Mutations in a minibinder against a bacterial winged helix-turn-helix regulator

The target is a bacterial winged helix-turn-helix transcriptional regulator, or possibly one domain of it.

Target sequence: MVEGLAERLVERLVESQQRILKLTKENPYISKKELAEIIGISTTAIDKNIKQLKKKGLLKRIGPDKGGYWEIVDA

Starting binder sequence: SSPATRQFLRNYRIVVRVLSRRLRELVKKMDQEEAGNIIDEAINLLFDIFLGSTSDPALRRLRRRKKKELKRQMAALAEELGREKKAAQ

All structures and binding outcomes here are computed predictions, and none has been checked by experiment.

1. E34A/N37L, both in the binder's second helix, greatly reduces predicted binding. E34 hydrogen-bonds to target Q17, lies against Q52 and forms a salt bridge with K56, while N37 rests on target K48. In the mutant the binder shifts, leaving A34 against target L58 and L37 against K56 and L58. Along the way, binder R22 loses its salt bridges to target E7 and E11, and R21 gains one to E3. The polar side chains probably help hold the helix in register, though this mutant cannot say which matters more.

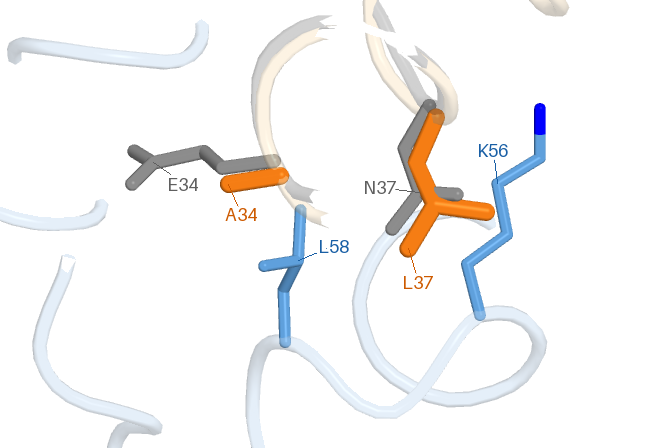
E34A/N37L near target K56 and L58, with the old binder laid onto the new pose, old side chains in gray, new ones in orange and target residues in blue. In every panel, a dashed line is a polar contact in that particular model; the discussion ignores those that don't recur across predictions.

2. With R22H/I38M, predicted binding is essentially unchanged. In the binder's first helix, R22 lies on target V10 and pairs with E7 and E11, whereas histidine keeps only the V10 contact. In the second helix, M38 touches target V14 as isoleucine did and also reaches L13. Either the arginine's salt bridges are worth little or the methionine makes up for them. The starting sequence remains the working design.

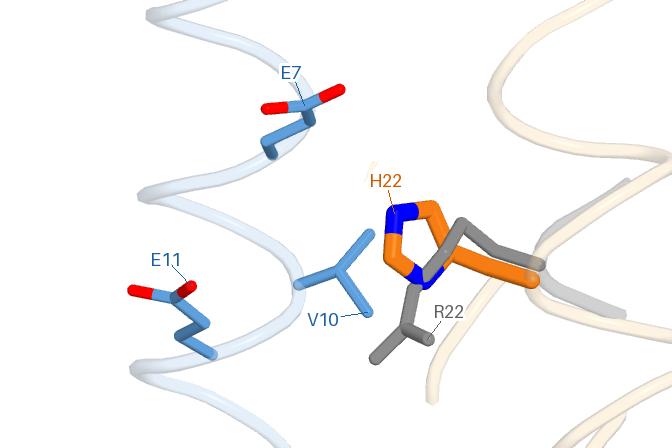
R22H with target E7, V10 and E11.

3. D31N/E34A sharply reduces predicted binding. The mutant has no reliable docked position, so its contacts cannot be read. D31, in the loop between the binder's first two helices, only grazes target K55, while E34 engages Q17, Q52 and K56. Both mutations remove a negative charge near target lysines. E34 has more to lose and is the likelier culprit, but its effect is not isolated here.

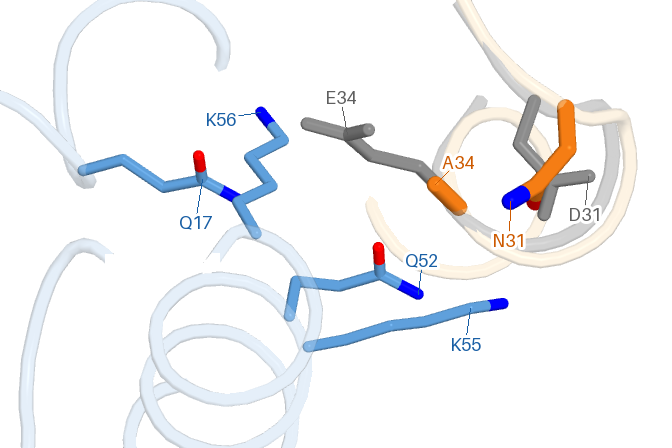
D31N/E34A laid onto the earlier design's pose, with target Q17, Q52, K55 and K56.

4. E34S on its own reduces predicted binding. Serine just brushes target Q52 and K56, the hydrogen bond to Q17 and salt bridge to K56 are gone, and binder R22 also lets go of target E11. Being polar is apparently not enough at this position, which seems to need the reach and charge of glutamate.

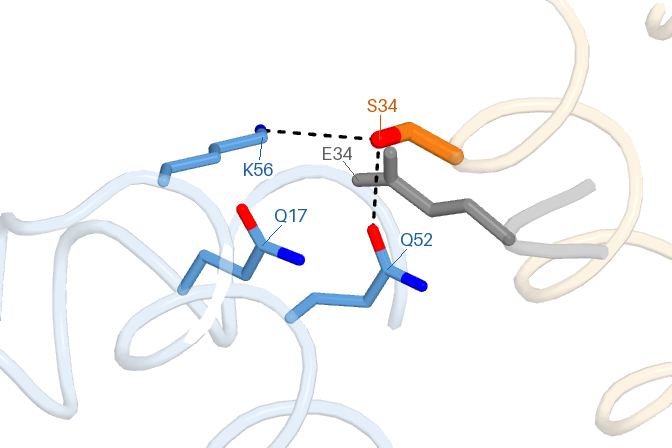
E34S with target Q17, Q52 and K56.

5. Predicted binding is about the same after R22Q. Like histidine, glutamine stays against target V10 and gives up the salt bridges to E7 and E11, while neighbouring binder R21 picks up one to E3. With no methionine to compensate this time, R22's charge looks dispensable, perhaps because exposed ion pairs gain little over being hydrated. The working design stays as it is.

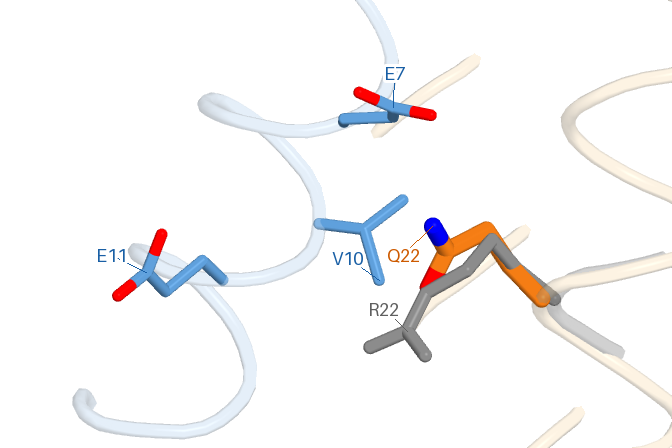
R22Q with target E7, V10 and E11.

6. E34L/A42E brings a large reduction in predicted binding. No dependable model of the complex emerges. Leucine cannot reproduce E34's polar bonds to target Q17 and K56. Further along the second helix, binder A42 lightly touches target V10 and L13, so a glutamate there would put a charge against a hydrophobic surface. Either mutation could do the damage.

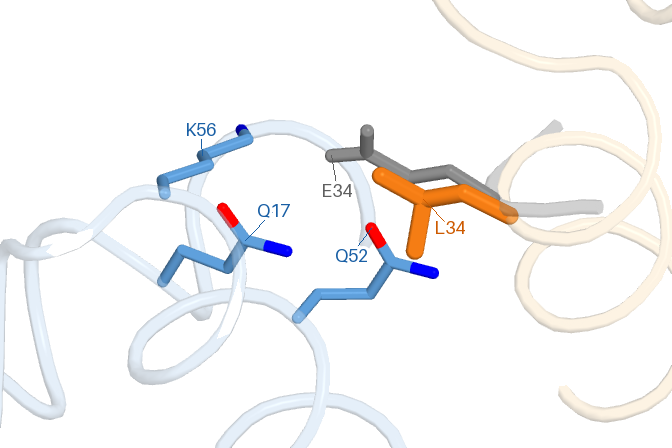
E34L laid onto the earlier design's pose, with target Q17, Q52 and K56.

7. L26Y/L46M reduces predicted binding. In the first helix, tyrosine turns L26's marginal contact with target V10 and V14 into real packing. In the second, L46 sits on target L5, A6 and L9, and methionine keeps A6 and L9 but misses L5. The branched leucine may fit this patch better, or the tyrosine may be too bulky despite its closer contact.

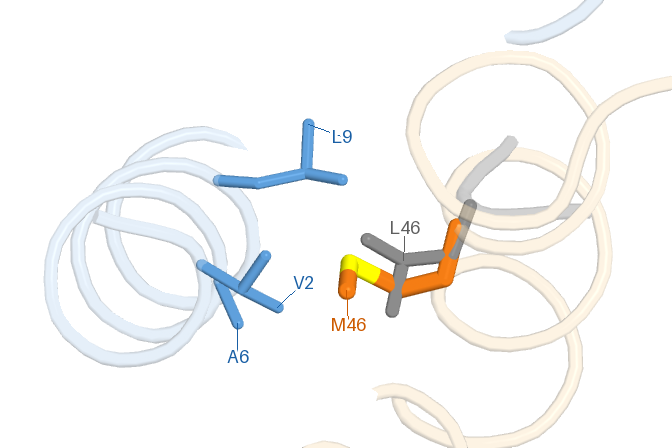
L46M with target V2, A6 and L9, the old binder laid onto the new pose.

8. Predicted binding is also reduced by I38M/L46F. M38 again spans target L13 and V14, and binder L45 loses its contact with L13. F46 keeps target L5 and L9 but trades A6 for V2. Since I38M was tolerated alongside R22H, suspicion falls on the phenylalanine, whose flat ring may sit less well against the target helix than leucine does.

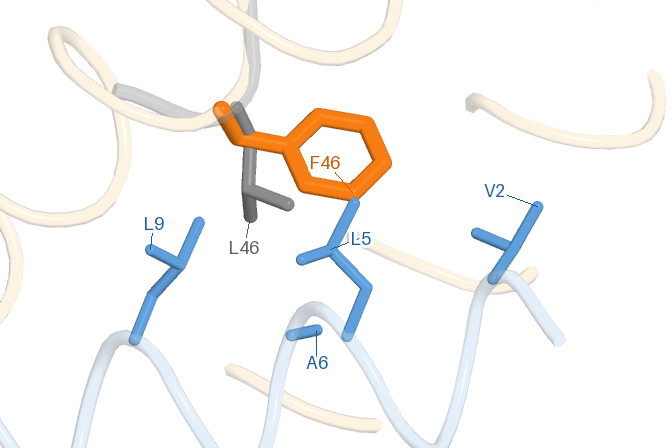
L46F with target V2, L5, A6 and L9.

9. L19F leaves predicted binding effectively unchanged. L19, in the binder's first helix, hardly reaches target V10, and the larger ring settles against both A6 and V10. Meanwhile binder L46 loses A6, and R22 loses its salt bridge to target E11. The new packing may simply replace what it displaces, and the mutation is not kept.

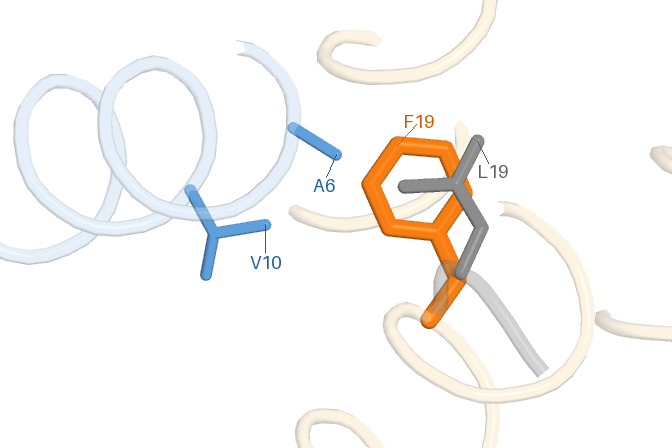
L19F with target A6 and V10.

10. E41Y alone greatly reduces predicted binding. Binder E41, in the second helix, lies against target L13 and A45 and hydrogen-bonds to target S42, including its backbone. With tyrosine, the binder no longer finds a well-defined placement. A carboxylate is well suited to accepting hydrogen bonds from a loop like this one, and a bulky phenol probably can neither fit the space nor match that geometry.

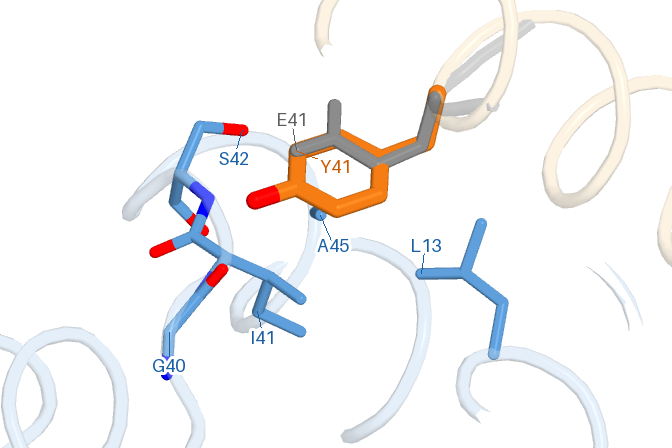
E41Y laid onto the earlier design's pose, with target L13, G40, I41, S42 and A45.

11. After I39V, predicted binding is practically unchanged. I39, in the second helix, only skims target V10, and the shorter valine has no consistent contact with the target. The salt bridge from binder R22 to target E11 drops out again. Neither contact seems to bear much load, and isoleucine is retained.

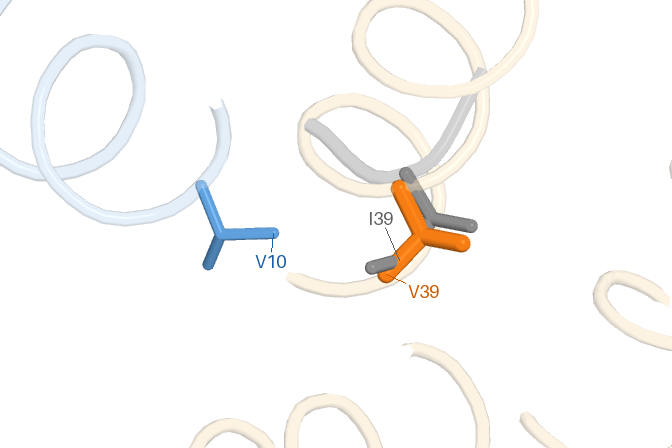
I39V with target V10.

12. R17L makes no appreciable difference to predicted binding. At this position in the binder's first helix, neither arginine nor leucine holds a stable contact with the target, so there is little to lose or gain. The starting sequence is still the working design.

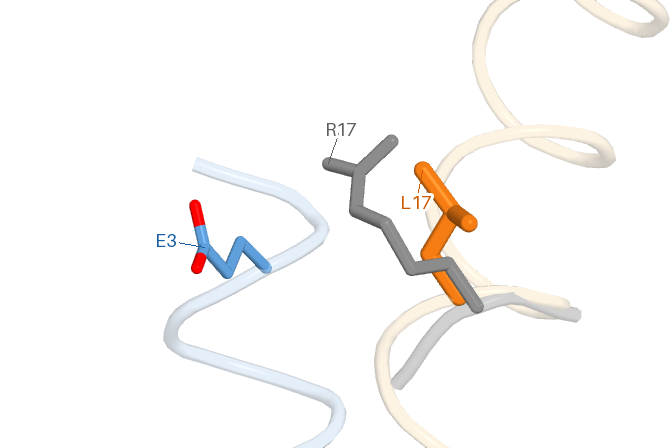
R17L with target E3.

13. I49K improves predicted binding and becomes the working design. Neither the old nor the new side chain, late in the second helix, makes a lasting contact with the target. Next door, binder F50 moves from target V2 to L9. The contacts do not really explain the gain, although lysine may suit a solvent-facing helical position better than isoleucine.

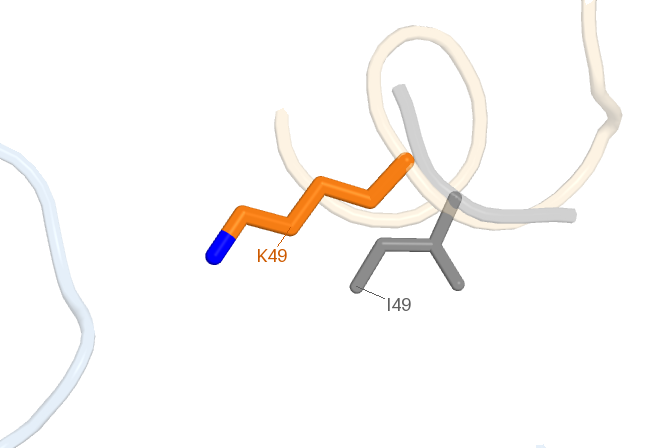
I49K, with no target residue close enough to be drawn.

14. R17F, made on the I49K background, leaves predicted binding much the same. In this working design, binder R17 does form a salt bridge with target E3, and phenylalanine gives it up without touching anything else on the target. As with R22, an ion pair from the first helix appears to be expendable. Arginine stays.

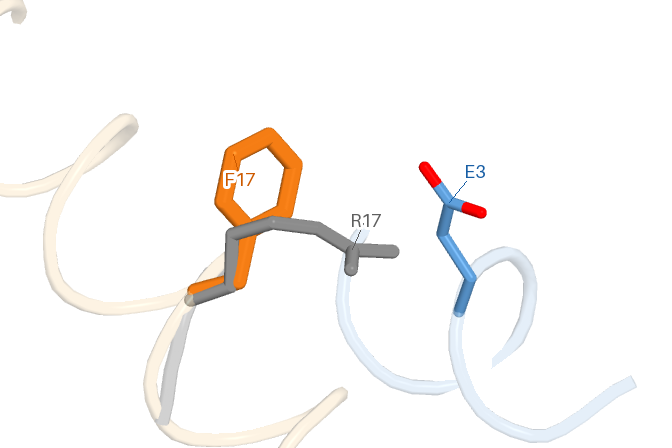
R17F with target E3.

15. Predicted binding is reduced with E34L/L51F. L34 rests against target Q17 but cannot make glutamate's hydrogen bond to it or the salt bridge to K56. Position 51, at the far end of the second helix, only grazes target V2 as either leucine or phenylalanine, and binder F50 swings back from L9 to V2. The lost polar bonds are the likelier cause, in line with E34S, though L51F may contribute.

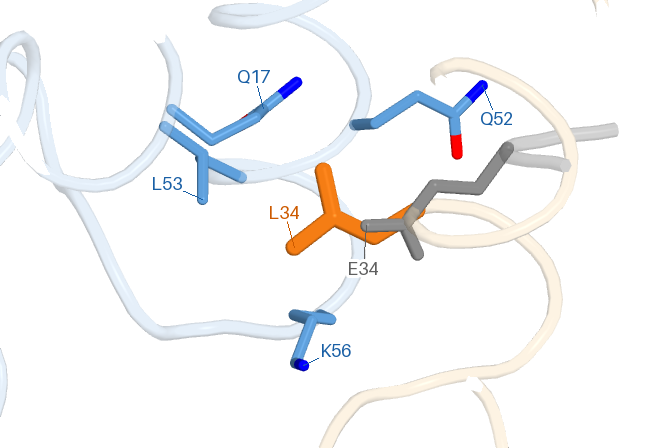
E34L with target Q17, Q52, L53 and K56.

16. A42V improves predicted binding. Where binder A42 made only glancing contact with target V10 and L13, valine nestles against L9, V10 and L13, although binder L45 comes away from L13. The extra methyl groups probably fill a hydrophobic gap that alanine left open, which would also make this a poor place for the glutamate tried earlier. A42V joins I49K in the working design.

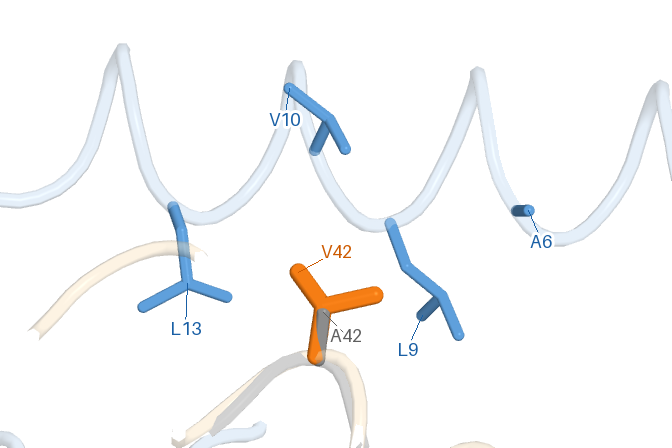
A42V with target A6, L9, V10 and L13.

17. With L45Q/L46K, predicted binding is strongly reduced. Both of these second-helix residues still touch target L9, but K46 loses the contacts leucine made with L5 and A6. The first helix's contacts rearrange too: binder N11 leaves target V2 and I14 leaves E3, while V15 meets V2 and L26 meets V10. An amide and a charged amine are probably costly to bury against target leucines, though their separate shares are unknown.

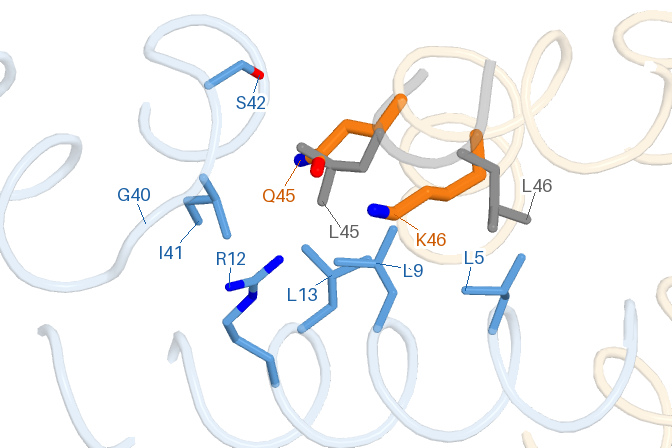
L45Q/L46K with target L5, L9, R12, L13, G40, I41 and S42.

18. N37D/S53A improves predicted binding, and both mutations are carried forward. Aspartate keeps asparagine's contact with target K48 and adds a salt bridge to it, beside the one from binder D40. Position 53, in the loop after the second helix, stays clear of the target as either serine or alanine. Adding charge without changing shape at position 37 is the more plausible source of the gain, but neither mutation is tested alone.

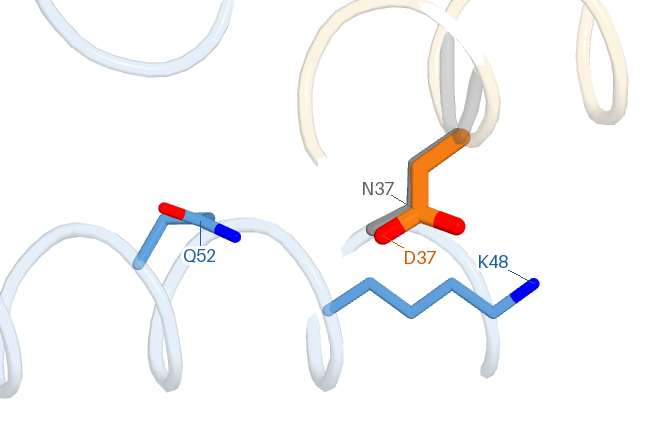
N37D with target K48 and Q52.

The best design overall is N37D/A42V/I49K/S53A, with a confidently modelled interface and predicted binding greatly improved over the start.

Final binder sequence: SSPATRQFLRNYRIVVRVLSRRLRELVKKMDQEEAGDIIDEVINLLFDKFLGATSDPALRRLRRRKKKELKRQMAALAEELGREKKAAQ

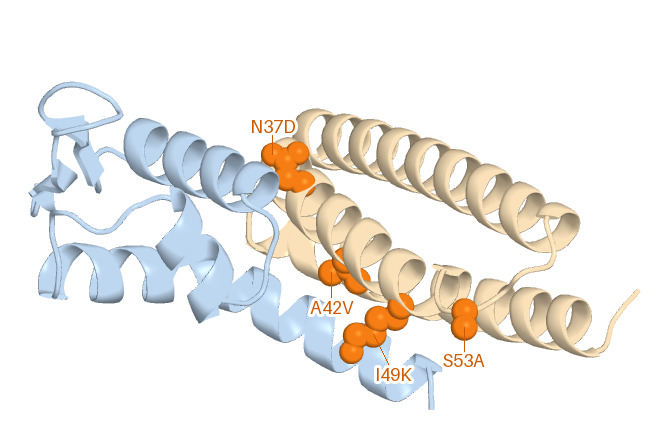
The whole final complex, with the target in pale blue, the binder in pale orange and the side chains that differ from the start as orange spheres.

The predictions favor a binder whose second helix combines acidic anchors with a close-fitting hydrophobic strip. Glutamate is preferred at binder position 34, for target Q17 and K56, and at position 41, for the loop at target S42. Single mutations support both choices, and every mutant that replaces either residue has reduced predicted binding. Aspartates at binder positions 37 and 40 complement target K48, though D37 is tested only with S53A and D40 is never varied.

Against target L5, A6, L9, V10, L13 and V14, the models favor aliphatic side chains of moderate size: valine at binder position 42, leucines at 45 and 46, and isoleucine at 38, where methionine also seems tolerable. Filling the small gap at 42 helps, whereas larger rings at 19, 26 and 46 bring no predicted gain in the mutants tried. Away from direct contact, lysine is favored over isoleucine at 49, for reasons that remain unclear.

The binder's first helix covers target V2, E3, A6 and E7 with N11, I14 and V18, and pairs R21 with E7, but none of these positions is tested. Its arginines at 17 and 22 can each be replaced with little predicted effect. The changes to avoid, on these predictions, are removing the carboxylate at 34 or 41, putting polar or charged side chains into the hydrophobic strip, and probably replacing the leucine at 46, even with another hydrophobic residue.